Engineer: The target is a MoaD/ThiS family protein from an Alphaproteobacteria bacterium: MATVRFTSALKRFLAAPPAEVAGATVGEALAAVFEARPALRGYVLDDQGALRRHVAVYIGGEAVRDRVKLSDPIGPEDDIYVFQALTGG

The starting nanobody, numbered sequentially, is: EVQLVESGGGLVQPGGSLRLSCAASGGTLEDYLTGWFRQAPGKEREFVAAIYQSLDFRAYADSVKGRFTISADNSKNTAYLQMNSLKPEDTAVYYCAKDNDYPDYDWGQGTLVTVSS

A model of the two together, with the target as the first chain:
């Protein structure tokens, strides 16, 4: 299972520890996180289900390419990082 | 509350190297995302590199990968950007920025890097 990790700001504000999730894509991994913690969805995604402008998601050290469908593939050993404000939004 | 002071900028020839420092006071860098951004005249500010020490995370903009290295020294509460193989297009004011507990960043005042022959 991939590990989804949040910034310290989101961690402290929402008490969002690292989450072990299943899924073949970034979108599936994030959907699993939101199922357990629905409050996080609005901080990460817009009304169309795309990443909000001021949210960055990384697979390891590489930025997610598909910000709209979140179709980037992930594996069970991947670390997924969700950061707010990297884009300057 | 938190102050960030950049240093190490200057004039350097193409192919040269510089090391930028971002010293923090009023708060620690270790548990926060810390990054470098740059802005050339007439252009939008762009991401350069970021480090999150406690998560073992580092990322770089494609334009600097393999040339720039971000690091940090917790004992000095300082982040560093080692810039090698500098090009004229790297000319910009470089800003250090730190994630905080609010939906915002703490920013330094910037240090100018000029790459010119």
């Amino acid at each position: 299972m991939a590990t989804v990790r949040f910034t310290s700001a989101l961690k402290r504000f929402l008490a969002a520890p690292p989450a072990e999730v299943a899924g073949a894509t970034v979108g599936e991994a994030l959907a699993a996180v939101f199922e357990a913690r629905p409050a996080l969805r609005g901080y990460v995604l817009d009304d169309q289900g795309a990443l909000r402008r001021h949210v960055a998601v990384y697979i390891g050290g590489e930025a997610v390419r598909d910000r709209v469908k979140l179709s980037d593939p992930i594996g069970p050993e991947d670390d997924i990082y969700v950061f707010q404000a990297l884009t300057g939004g | 509350e938190v102050q960030l002071v950049e240093s190490g900028g200057g004039l350097v020839q193409p192919g040269g190297s510089l090391r930028l420092s971002c010293a923090a006071s009023g708060g620690t860098l270790e548990d926060y995302l810390t990054g470098w951004f740059r802005q050339a005249p007439g252009k939008e500010r762009e991401f350069v590199a970021a480090i999150y020490q406690s998560l073992d995370f580092r990322a770089y903009a494609d334009s600097v990968k393999g040339r720039f290295t971000i690091s940090a020294d917790n004992s000095k509460n300082t982040a560093y950007l080692q810039m090698n193989s500098l090009k004229p297009e790297d000319t910009a004011v470089y800003y250090c920025a730190k994630d905080n507990d609010y939906p915002d960043y703490d920013w330094g005042q910037g240090t100018l890097v000029t790459v010119s022959s």

Analyst: All structures and binding changes here are computed predictions, not laboratory measurements.

Engineer: Is the effect of the binder substitutions F57M and Y105N on predicted affinity positive, negative, or null?

Analyst: Negative. F57 in CDR2 rests against target Y58, Y81 and F83, and Y105 in CDR3 against target A85 and L86. Without both rings the binder cannot be placed reliably, so the starting design stays.

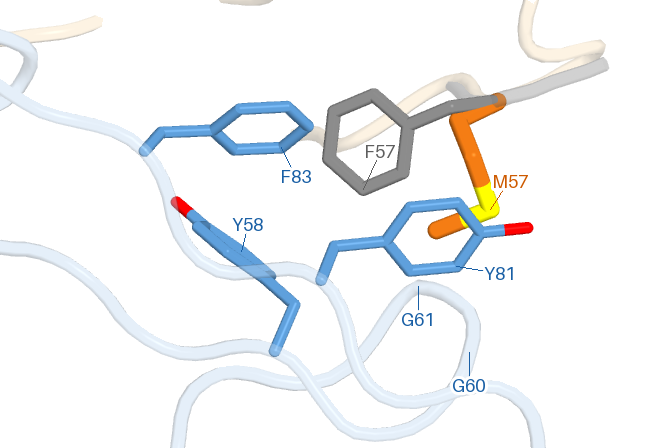
F57M overlaid on the earlier pose, old side chain gray and new orange, with target Y58, Y81 and F83 in blue. In every panel, a dashed line is a polar contact in that particular model; the text follows the consensus of the predictions, so the two can differ.

Engineer: Sort D99E with Y102W, in CDR3: stronger predicted binder, weaker, or no change?

Analyst: Stronger, making it the current lead. D99 only grazes the target, whereas the longer E99 hydrogen-bonds to target T7 and Q84. Y102 has no stable contact, but W102 nestles among target T7, L10, F13, Y43, V55, F83 and Q84, a largely hydrophobic patch suited to an indole. Either substitution could drive the gain.

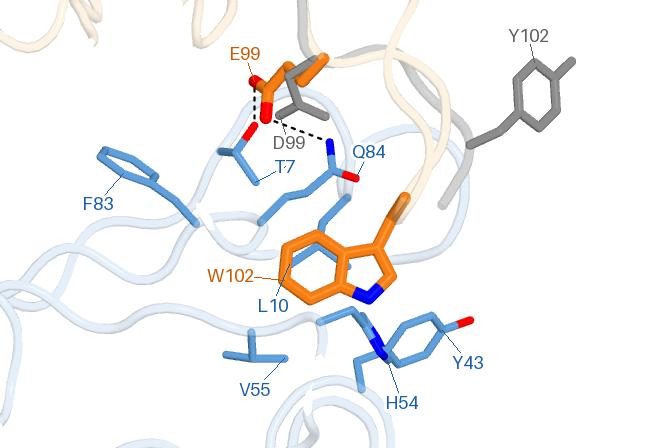
D99E and Y102W near target T7, L10, Y43 and Q84, with the old binder overlaid on the new pose.

Engineer: For predicted binding, is Y32L with N100R an upgrade or a downgrade?

Analyst: A downgrade. Y32 in CDR1 lies against the target's helical S8 and A9, while leucine merely brushes S8. Binder position 100 hardly engages either way, and W102 loses contact with target T7 and F13.

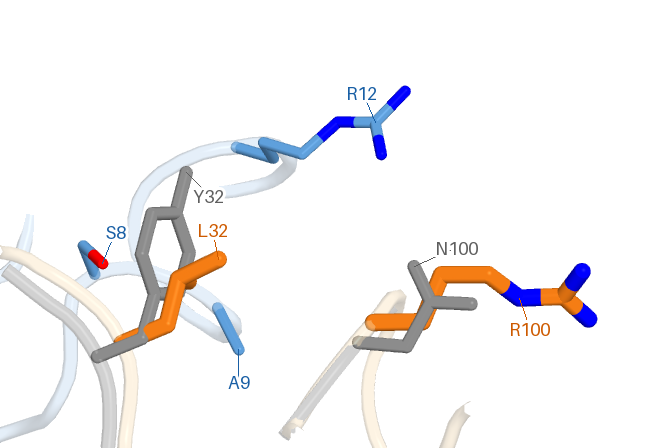
Y32L and N100R beside target S8, A9 and R12.

Engineer: Should Y52K with P103G be considered a gain-of-binding variant?

Analyst: No, it is predicted to lose binding. Y52 in CDR2 contacts target T7 and F83 and hydrogen-bonds to S8, while binder P103 touches target H54. The flexible replacements may not sustain that fit, though their pose is uncertain.

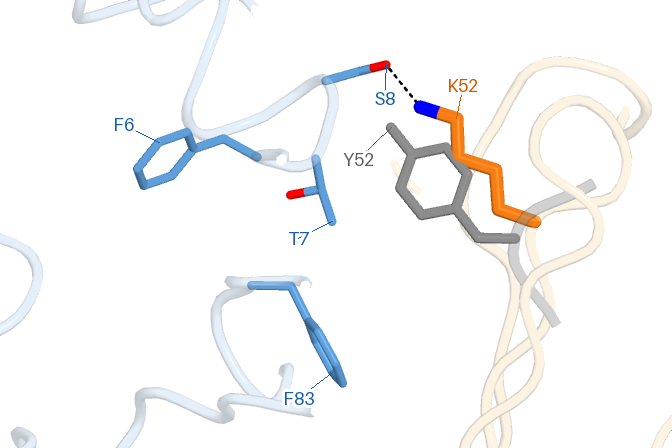
Y52K beside target T7, S8 and F83.

Engineer: How does E99K with D104F affect predicted affinity?

Analyst: Very negatively, with no reliable pose. Lysine reverses the charge facing target T7 and Q84 and cannot accept hydrogen bonds as glutamate does. D104 bonds through its backbone to target Q84, so its replacement may also matter.

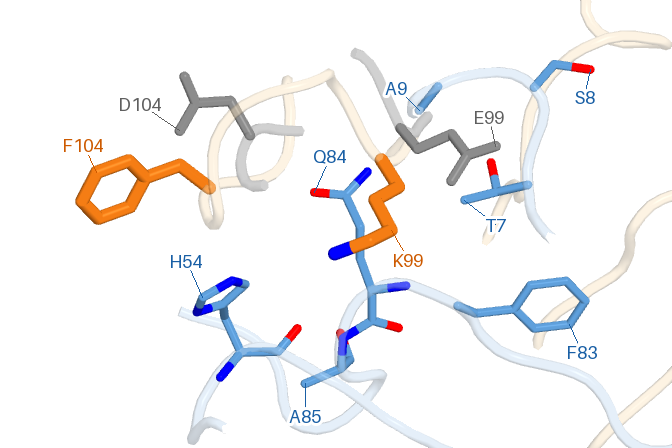
E99K and D104F overlaid on the earlier pose, near target T7, H54 and Q84.

Engineer: Which bin fits F57W with D101E: stronger, weaker, or no change?

Analyst: No real predicted change, so neither is kept. W57 retains the target's aromatic patch and adds a hydrogen bond to its G60 backbone, while E101 preserves the salt bridge to target R12. Losses elsewhere, including an E99 bond to target Q84, may offset the addition.

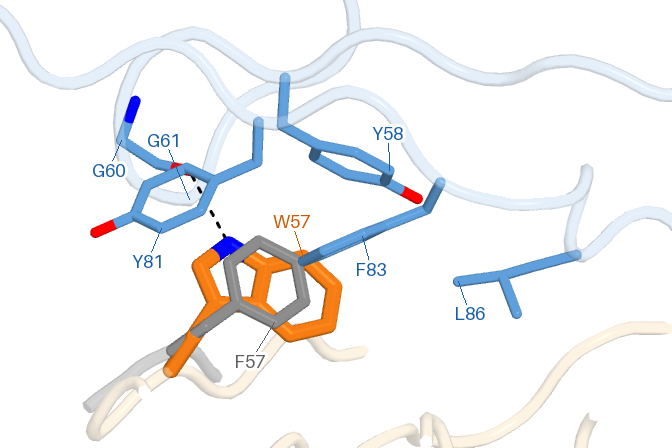
F57W among target Y58, G60, Y81 and F83.

Engineer: Is Y52F with E99D an upgrade or a downgrade?

Analyst: A predicted downgrade, without a dependable pose. Phenylalanine lacks the hydroxyl for bonding to target S8, and aspartate probably falls short of target T7 and Q84. This trial cannot separate those effects.

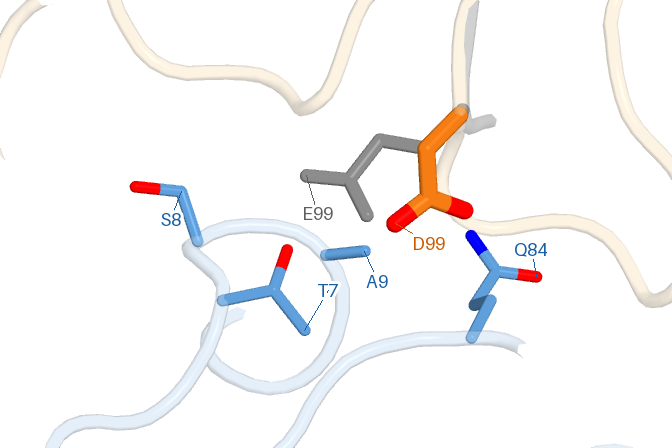
E99D overlaid on the earlier pose, near target T7, S8 and Q84.

Engineer: Does T34N with Y105V gain binding?

Analyst: Yes, in the prediction, and it becomes the current lead. T34 in CDR1 has no steady contact, while N34 just reaches target L86. Binder position 105 moves from target Q84 to L86, a natural hydrophobic partner for valine. Framework W107 gains contact with target T87, although E99 loses a bond to target Q84.

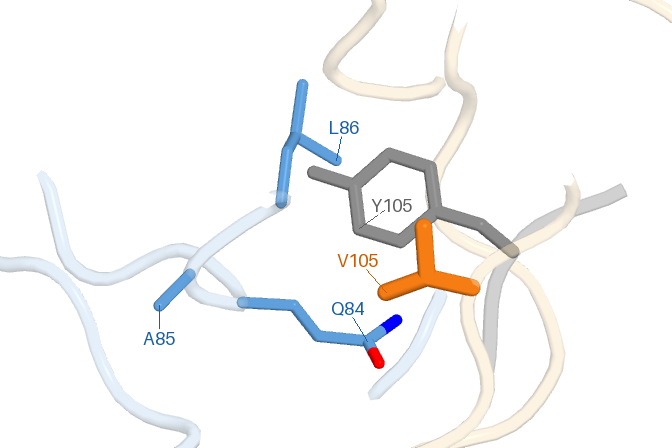
Y105V beside target Q84, A85 and L86.

Engineer: Is W102R with D104H positive, negative, or null for modelled affinity?

Analyst: Strongly negative. Arginine abandons tryptophan's hydrophobic patch and only skims target R12, plausibly because burying a charge there is costly. H104 also loses D104's backbone bond to target Q84.

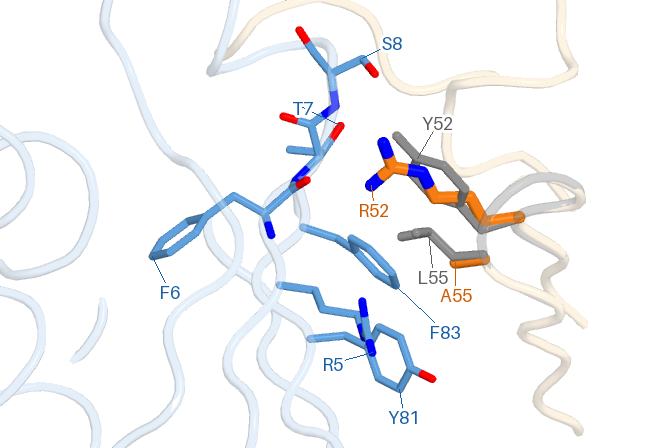
Y52R and L55A overlaid on the earlier pose, near target S8, Y81 and F83.

Engineer: And Y52R with L55A, the trial just before that pair: stronger, weaker, or unchanged?

Analyst: Far weaker in the prediction, with no trustworthy pose. The ring against target T7 and F83 is gone, along with the hydroxyl for target S8, and alanine probably cannot replace L55's packing against target Y81 and F83. Neither this pair nor W102R with D104H is kept.

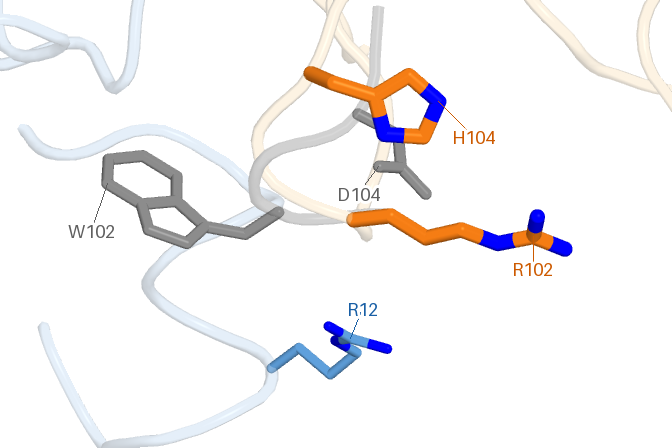
W102R and D104H near target R12, with the old binder overlaid on the new pose.

Engineer: Is N100V with P103L an upgrade or a downgrade?

Analyst: A predicted upgrade, and now the current lead. L103 keeps proline's contact with target H54 and adds a backbone bond to target Q84, perhaps using the amide hydrogen that proline lacks. V100 gives up N100's backbone bond to that glutamine, while binder D101 gains one. Binder L55 and A59 also gain contacts as E99 and W102 lose some, so no single cause stands out.

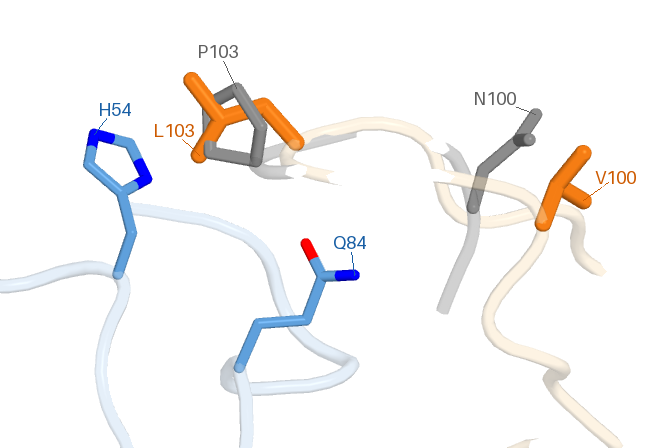
N100V and P103L beside target H54 and Q84.

Engineer: Is Y52H with V105Y a gain-of-binding variant?

Analyst: No, predicted binding falls sharply. H52 keeps target T7 but loses S8 and F83. Y105 still touches target L86 and bonds to the Q84 backbone, but the pose shifts and CDR1 loses its hold on target S8.

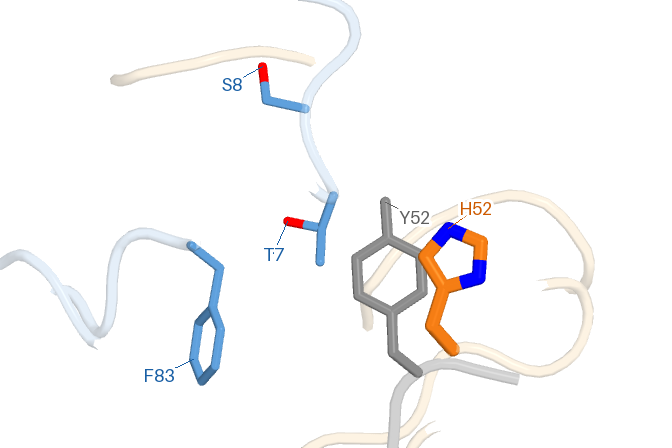
Y52H beside target T7, S8 and F83.

Engineer: What is the expected effect of Y52F with A59M on affinity?

Analyst: Strongly negative. F52 retains the packing against target T7 and F83 but loses the hydrogen bonds to S8, suggesting that the hydroxyl matters. M59 keeps target Y58 but loses G61, so it may share the blame.

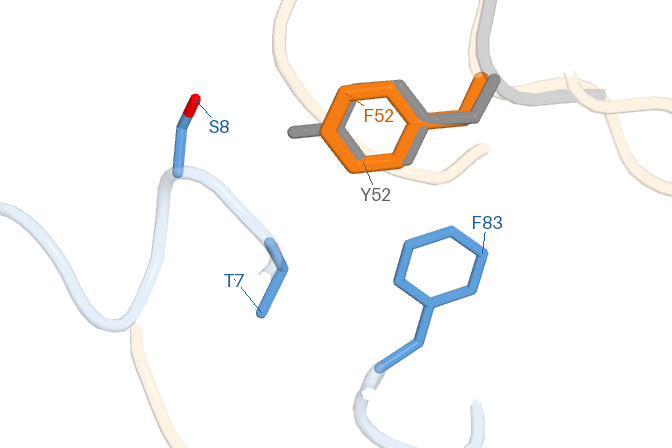
Y52F beside target T7, S8 and F83.

Engineer: Sort L33F with L55M: stronger, weaker, or no change?

Analyst: A weaker predicted binder. F33 adds target Y58 to leucine's contacts with F83 and L86. However, M55 loses target R5 and the backbone bond to Y81, and binder Y32 and W102 each shed some packing.

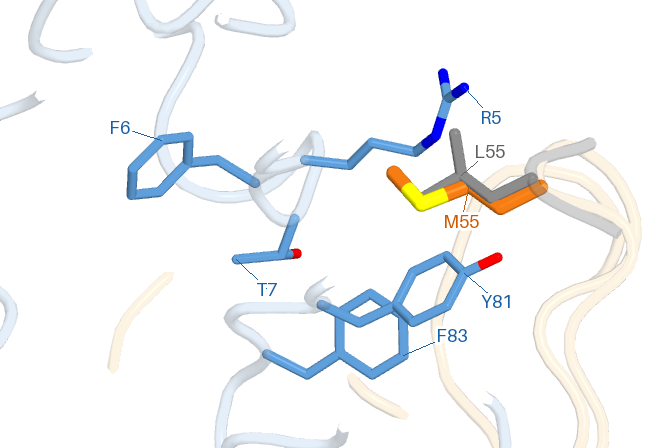
L55M beside target R5, Y81 and F83.

Engineer: Is E99N with D101T an upgrade or a downgrade?

Analyst: A large predicted downgrade. N99 loses the hydrogen bonds to target T7 and Q84. T101 has no lasting contact, forfeiting the salt bridge to target R12 and the backbone bond to Q84.

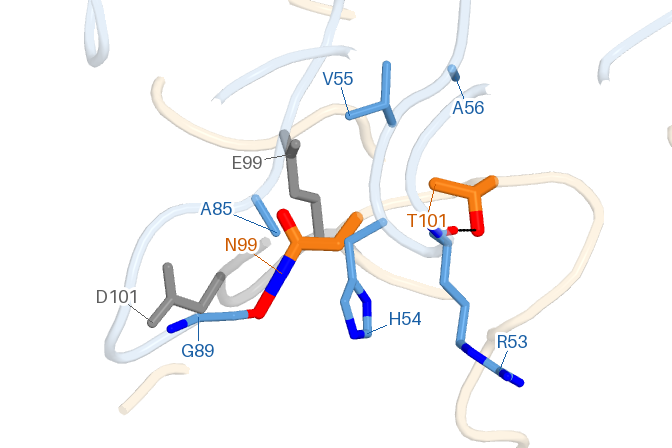
E99N and D101T near target R53, H54 and A85, with the old binder overlaid on the new pose.

Engineer: Does E99D with L103D gain binding?

Analyst: No, it is predicted to lose a great deal. The pose shifts, and D99 pairs with target R12 instead of T7 and Q84. D103 loses leucine's contacts with target H54 and Q84. Negative charge alone seems insufficient at binder position 99.

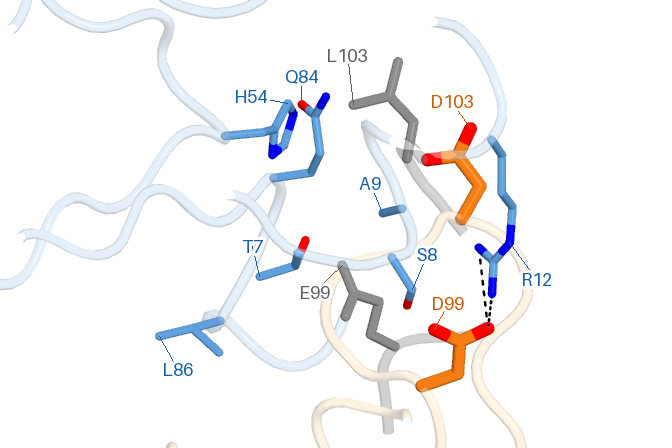
E99D and L103D near target T7, R12, H54 and Q84.

Engineer: Which design is best overall?

Analyst: The one carrying T34N, D99E, N100V, Y102W, P103L and Y105V, with a confident interface and far better predicted binding than the start: EVQLVESGGGLVQPGGSLRLSCAASGGTLEDYLNGWFRQAPGKEREFVAAIYQSLDFRAYADSVKGRFTISADNSKNTAYLQMNSLKPEDTAVYYCAKEVDWLDVDWGQGTLVTVSS

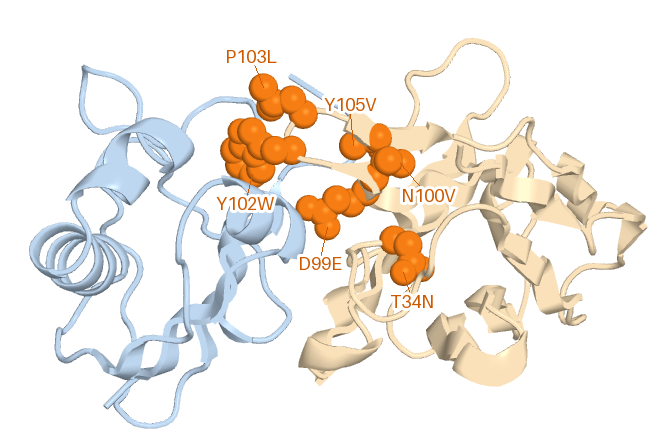
The final complex, target pale blue and binder pale orange, with side chains that differ from the start as orange spheres.

Engineer: What does this target want from a binder?

Analyst: Every trial pairs substitutions, so individual preferences are inferences. In CDR3, the predictions favor tryptophan at 102 for the hydrophobic patch, glutamate at 99 to reach target T7 and Q84, and an acid at 101 for target R12. Aliphatic residues at 103 and 105 suit target H54 and L86. In CDR2, they favor tyrosine at 52 for target S8, with leucine at 55 and an aromatic at 57 against target Y81 and F83. They argue against positive charges at binder positions 52, 99 and 102, shortening E99, and removing Y52's hydroxyl.